Mutating an antibody Fv against a Rhodocyclales SPOR domain-containing protein

Target: MTKTVTGDFSSKDAMENVLDDLVSVGIPRENVFLATEQMQVKVITPDVTEREVTEILMRHNPTKMH

Starting Fv: VH: DVHLQESGPGLVKPSQSLSLTCYVTGYSITSIRILTWIRQFPGNKLEWMGYITYDGYTAYNPSLKNRISITRDTSKNQFFLKLNSVTAEDTASYYCAALFAKGGIIEIYWGQGTTLTVSS VL: QIVLTQSPAIMSASPGEKVTLTCSASSTVDFYGIYWYQQKPGSSPKLWIYSTSNLASGVPARFSGSGSGTSYSLTISSLEAEDGASYFCHQAVYDNRTFGGGTKLEIK

Computed backbone of the complex, before any changes:
Amino acid sequence: MTKTVTGDFSSKDAMENVLDDLVSVGIPRENVFLATEQMQVKVITPDVTEREVTEILMRHNPTKMH
Amino acid sequence: DVHLQESGPGLVKPSQSLSLTCYVTGYSITSIRILTWIRQFPGNKLEWMGYITYDGYTAYNPSLKNRISITRDTSKNQFFLKLNSVTAEDTASYYCAALFAKGGIIEIYWGQGTTLTVSS
Amino acid sequence: QIVLTQSPAIMSASPGEKVTLTCSASSTVDFYGIYWYQQKPGSSPKLWIYSTSNLASGVPARFSGSGSGTSYSLTISSLEAEDGASYFCHQAVYDNRTFGGGTKLEIK
């Protein structure tokens, strides 16, 4: 079963750094979506890895987690 | 280009601690996404040991978590492996590696490796 | 812990042949995929394929990766002498990062 983890960010640079941190730990690029108009990063992840993904997003000081 | 070079004592006695240094040149370690330690046992089996991120977060192999520490010194552009309470089963070639990620594209560069023997 | 099994441990093939190396996982790795490393004697491993099917920089187009669930492969469409090496699969799911035991590909 999978979930979508979503965070809002204050800059495009923060979003790009989140993407690169996610892929560096093994999340496939195709599971990460950058919604630039909403300033959101959305990550499709299995339930078992939701916590790791959330921790990575939180390190980049999101303005909101959903 | 980034270059990595491992350095260590070559020989360690059982129950002591293993300490390795990875010397990094060509890039600041604060610009490299992940700095990793991997070891290769006799018989060629590879084991991921742990990493440290550009901003200082660590992750460790659960089988080593009670014995391992990975640290860095950004002023010297070096990062370190400490493994406590070693046994003969820790005899291996030890590698450091640097992972770059930009725009979702990954590159990984490895050092040459250094052999470490644990012998009484 | 996810166990990766590579069989056989040693494989021989001649230049020009199609070669397929396999990697079996003890549980699904679909959402993270499989990495492949190439290692020649006396050298450190090199990233060859990441996220199942993406060739690392500088890897010749004759290499490809595929698979899903628990079954993954690296294929060489037409073997060249320089392809003789050991190939390791690797999975990077969270803190359970493991390698397969490797397949040594020998050129006849």

The site centred on the target's helical stretch from E16 to V25 and the G26–P28 loop, with P46, T49, E52 and R59 nearby. The heavy chain lay against the helix and its acidic D20 and D21, while the light chain covered the loop. Residues are numbered sequentially along each chain. All structures and binding changes here were computed, and none was observed experimentally. Each variant was compared with its parent, the best design up to that point.

1. As a result of heavy R33→Y/G104→K, predicted affinity fell sharply. R33 had formed salt bridges with target D20 and D21 and a hydrogen bond to N17, and the G104 backbone had bonded to D20. The variant had no reliable pose. Either losing the charge or crowding the glycine site could have been responsible.

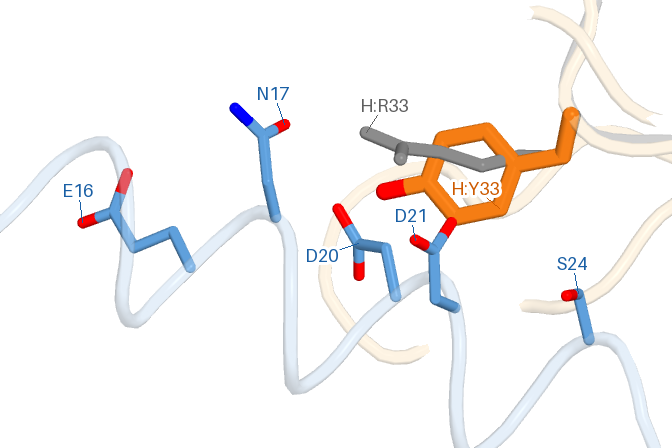
Heavy R33→Y overlaid on the parent's pose near target N17, D20 and D21, with the old side chain gray, the new one orange and target residues blue. In every panel, a dashed line is a polar contact in that particular model; the discussion ignores those that don't recur across predictions.

2. The variant heavy D55→S/light Y32→R had higher predicted affinity and became the parent. Light Y32 had lain against target G26, I27, P46 and T49. Arginine kept G26, bonded to the V25 backbone and formed a salt bridge with E52, while light F31 settled against I27 and P28. Heavy 55 made no stable contact either way, so the new charge pair was the likelier cause, though it was not tested alone.

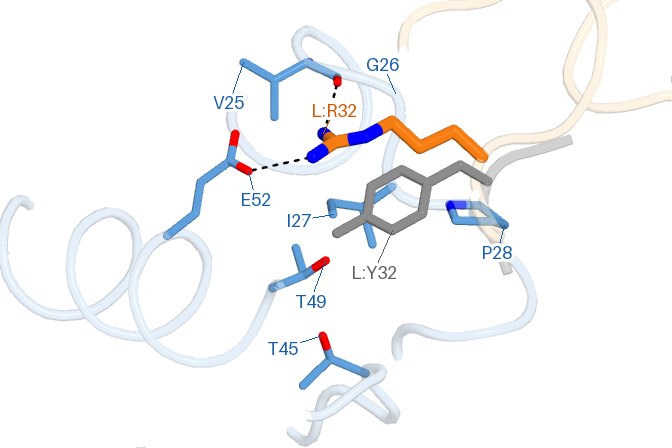
Light Y32→R with target V25, G26, T49 and E52.

3. For heavy T53→R/E107→R/light Y94→S, the prediction was, in a word, better, and all three were kept. The contacts did not explain it. Heavy R53 came close to the like-charged target R59, heavy 107 stayed off the target, and light 94 lost its packing on E52. A more positive binder may simply have suited this acidic site.

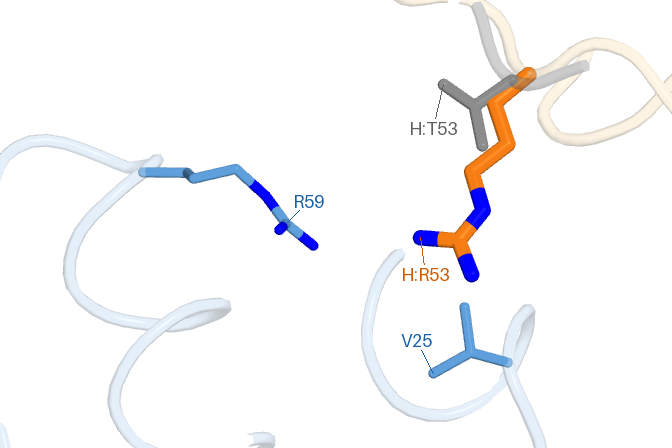
Heavy T53→R with target V25 and R59.

4. Heavy L99→Q was predicted to be highly detrimental to binding. Leucine had packed against target S24, whereas glutamine bonded to its backbone. Heavy R53 and Y54 gained contacts with target E52 and R59 respectively, but the hydrogen bonds from heavy R33 to N17 and Y54 to D21 disappeared. The leucine probably helped seat the heavy chain on the helix.

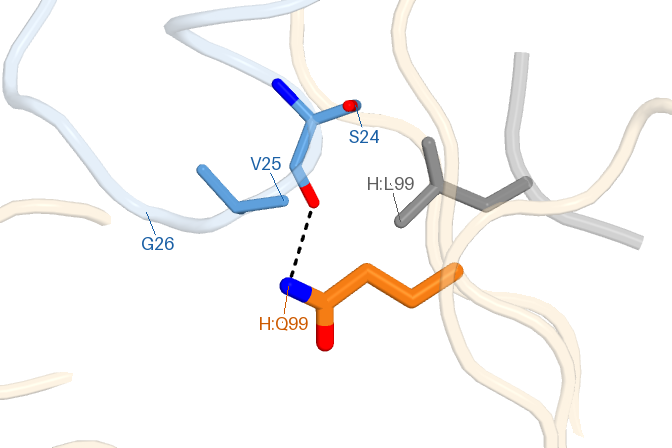
Heavy L99→Q with target S24, V25 and G26.

5. With heavy Y54→F/light R32→W, the computed binding was much weakened. Lacking the hydroxyl, heavy 54 lost both its hydrogen bond and its packing with target D21. Tryptophan lay against target P46, V48 and T49 but gave up the V25 bond and the E52 salt bridge. Heavy R33 also lost its salt bridge to D21. The added hydrophobic contact apparently could not replace these polar links.

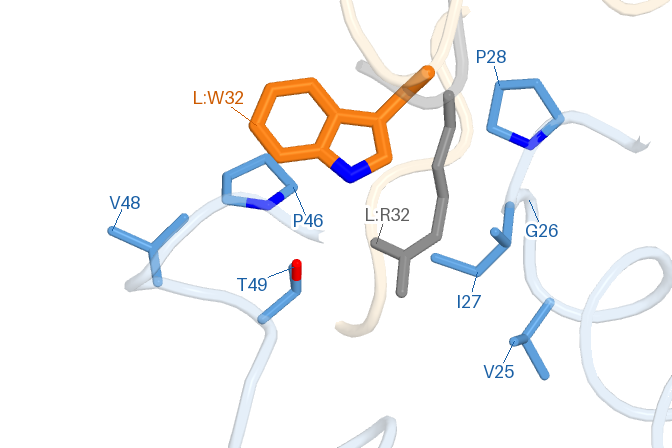
Light R32→W with target V25, P46, V48 and T49.

6. The complex bearing heavy R53→G/G103→R was predicted to be looser than the parent's. Glycine removed the charge near target R59. R103 kept a backbone bond to target D20 and exchanged the one to E16 for a salt bridge. That looked favorable on paper, so the cost may have lain in losing R53 or the flexibility of G103.

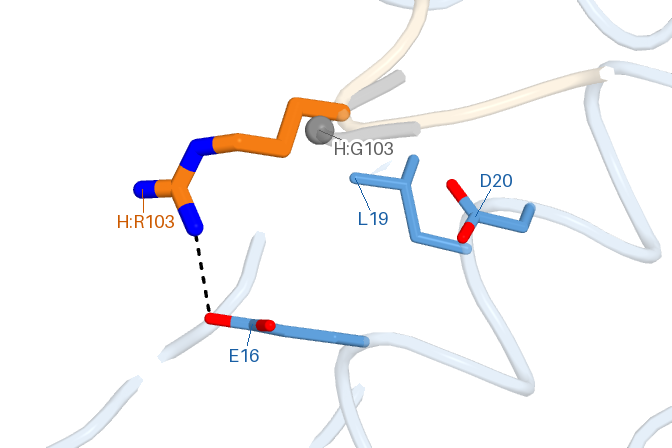
Heavy G103→R with target E16, L19 and D20.

7. With heavy I34→N, predicted affinity increased, and the mutation was carried forward. Isoleucine had only grazed target S24, while asparagine hydrogen-bonded to its backbone. Heavy R53 now reached target D21 and S24, and light S51 touched P28. A polar side chain seemed to suit this spot, perhaps partly by letting its neighbors engage.

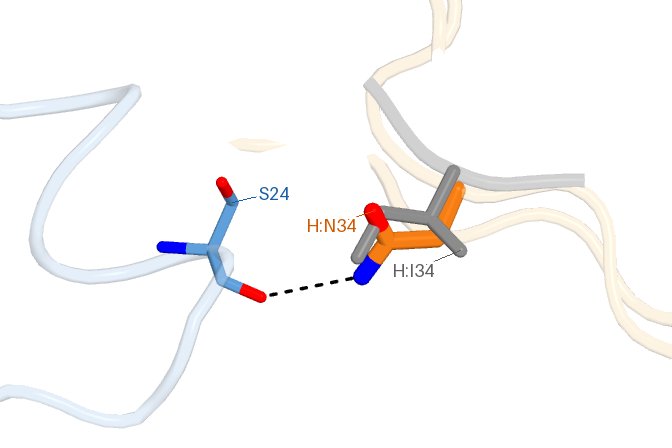
Heavy I34→N with target S24.

8. The light S51→D variant had far lower predicted affinity than the parent. Serine had rested on target P28, and with aspartate no trustworthy pose emerged. A carboxylate pressed against proline, near target E30, would plausibly be both poorly solvated and repelled.

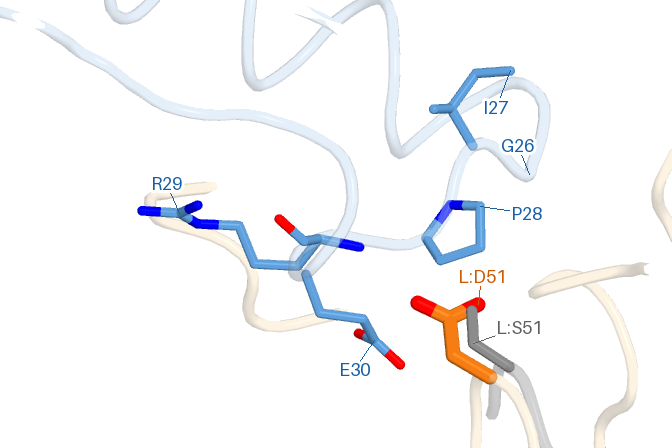
Light S51→D overlaid on the parent's pose near target P28, R29 and E30.

9. Heavy R33→N/light N54→Y came out worse in the prediction. Heavy N33 retained only the packing on target S24, losing N17, D20 and the D21 salt bridge. Light Y54 preserved the hydrogen bond to target E30 and added packing on R29 and E30, although light S51 left P28. The loss of the arginine's reach and charge probably dominated.

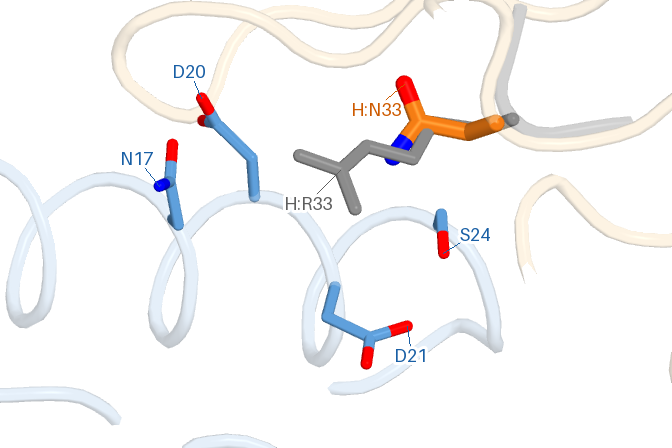
Heavy R33→N with target N17, D20, D21 and S24.

10. Applied to the parent, heavy R33→I/light S51→G was predicted to harm binding severely. Isoleucine merely packed on target D21, with no charge to offer, and glycine lost P28. The pose shifted, parting heavy R53 from target D21 and S24, and light N54 from E30. This again suggested an anchoring role for R33, though it was never mutated alone.

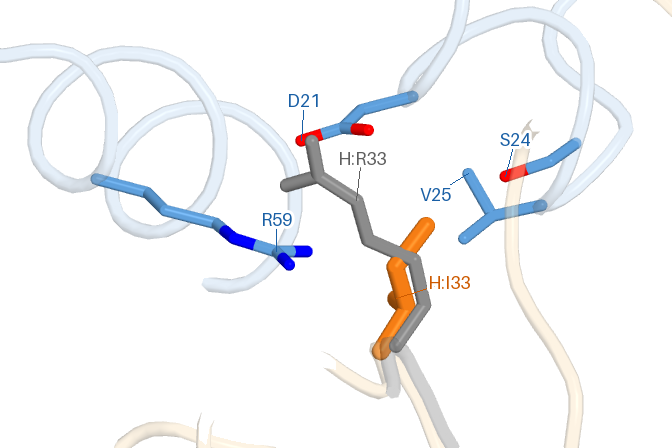
Heavy R33→I with target D21, S24, V25 and R59, the parent laid onto the variant's pose.

11. Heavy G104→D greatly weakened the modelled binding. The glycine backbone had bonded to target D20, and the variant yielded no dependable pose. Since lysine here had accompanied the same result in variant 1, lack of room or a need for glycine's backbone geometry seemed a likelier reason than charge alone.

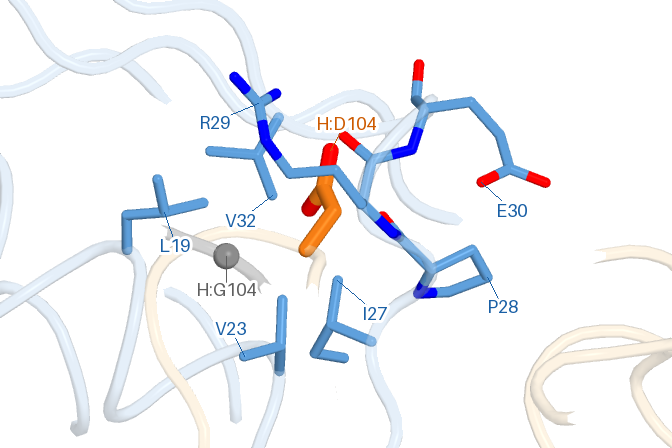
Heavy G104→D overlaid on the parent's pose near target L19, V23, R29 and E30.

12. The complex with heavy N34→E was predicted to be about as tight as the parent's, and asparagine stayed. Glutamate lost the backbone bond to target S24 and only brushed that residue, while heavy R53 moved away from target R59. Either that relief offset the loss, or the bond mattered less than having a polar residue in place of isoleucine.

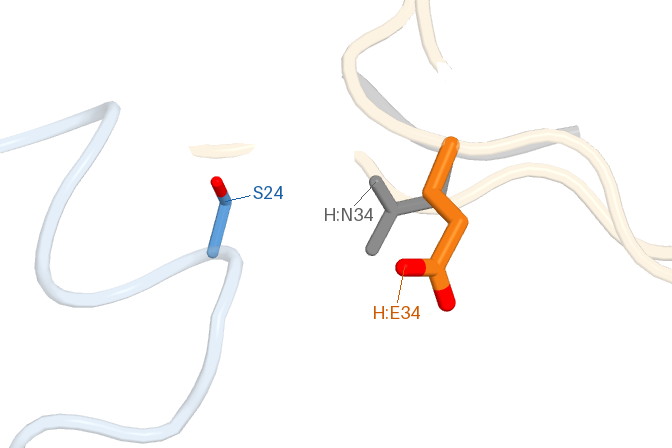
Heavy N34→E with target S24.

13. Following light F31→Y/R32→H, predicted affinity decreased. Phenylalanine had nestled among target I27, P28, N31, P46 and T49, but tyrosine touched only P46 and V48. Histidine, shorter than arginine and mostly neutral, packed on target G26 and I27 without the V25 bond or E52 salt bridge. Either loss could have accounted for the drop.

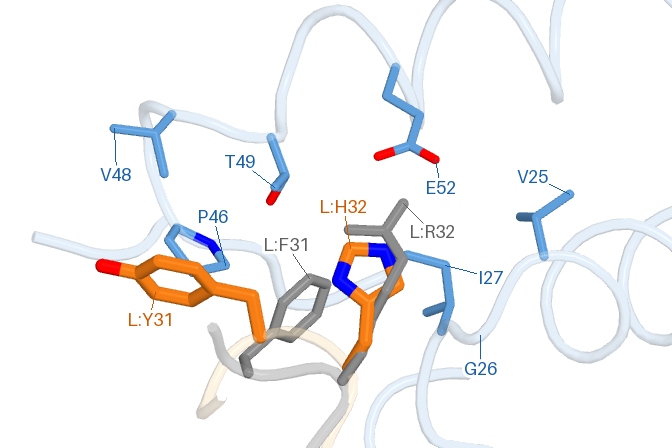
Light F31→Y/R32→H with target V25, G26, I27, P46, V48 and E52.

14. The variant heavy A101→L/G103→T/light F31→I was computed to bind far more weakly, and it could not be placed with confidence. In the parent, heavy A101 had packed on target D20, heavy G103 had made backbone bonds to E16 and D20, and light F31 had covered the patch around P28. Both the added bulk in CDR-H3 and the lost ring were plausible causes.

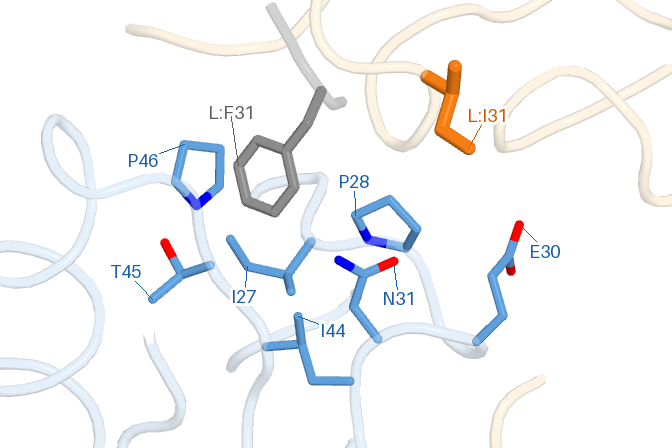
Light F31→I overlaid on the parent's pose near target I27, P28, N31 and P46.

15. The prediction for heavy A101→F was much worse. Alanine's methyl group had sat against target D20, and phenylalanine left no credible pose. The ring was probably too large for a loop lying so close to the helix.

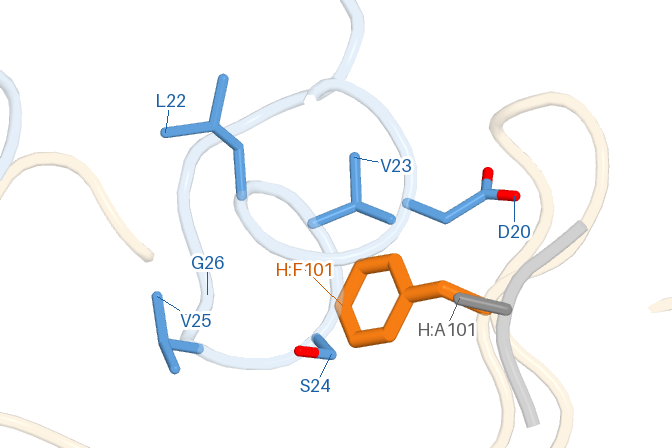
Heavy A101→F overlaid on the parent's pose near target D20, V23 and S24.

16. Heavy A101→K was predicted to be strongly detrimental. Lysine might have paired with target D20, where alanine had only packed, but no convincing pose formed. Taken with leucine and phenylalanine, this pointed to size as the limit, whatever the chemistry.

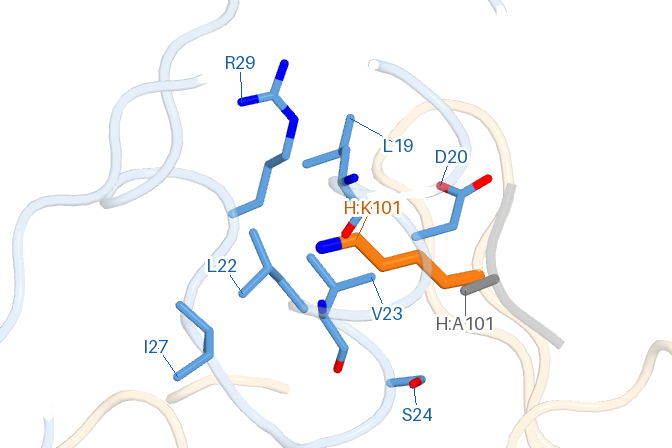
Heavy A101→K overlaid on the parent's pose near target L19, D20, V23 and S24.

The best design was variant 7, carrying heavy I34→N/T53→R/D55→S/E107→R and light Y32→R/Y94→S. It was predicted to bind far better than the starting Fv, with a confidently modelled interface.

Final Fv: VH: DVHLQESGPGLVKPSQSLSLTCYVTGYSITSIRNLTWIRQFPGNKLEWMGYIRYSGYTAYNPSLKNRISITRDTSKNQFFLKLNSVTAEDTASYYCAALFAKGGIIRIYWGQGTTLTVSS VL: QIVLTQSPAIMSASPGEKVTLTCSASSTVDFRGIYWYQQKPGSSPKLWIYSTSNLASGVPARFSGSGSGTSYSLTISSLEAEDGASYFCHQAVSDNRTFGGGTKLEIK

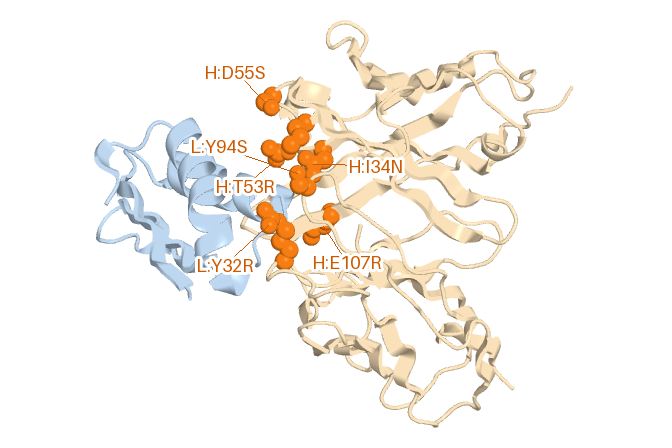
The final complex, with the target pale blue, the binder pale orange and side chains that differ from the start as orange spheres.

On the target's helix, the predictions favored positive charge and hydrogen-bond donors around D21, supplied by heavy R33, R53 and Y54. At target S24 they favored hydrophobic heavy L99 together with a polar residue at heavy 34, either asparagine or glutamate. They also favored small residues in CDR-H3, where A101, G103 and G104 let the loop lie close and bond through its backbone to target E16 and D20.

On the light chain, the preferred arrangement was F31 on the target's I27, P28 and P46 patch, R32 reaching the V25 backbone and E52, and a small, neutral S51 against P28. The clearest things to avoid, each tested alone, were bulk at heavy 101, aspartate at heavy 104 or light 51, and glutamine at heavy 99. Replacing heavy R33 or light R32 was also disfavored every time, though always alongside another mutation.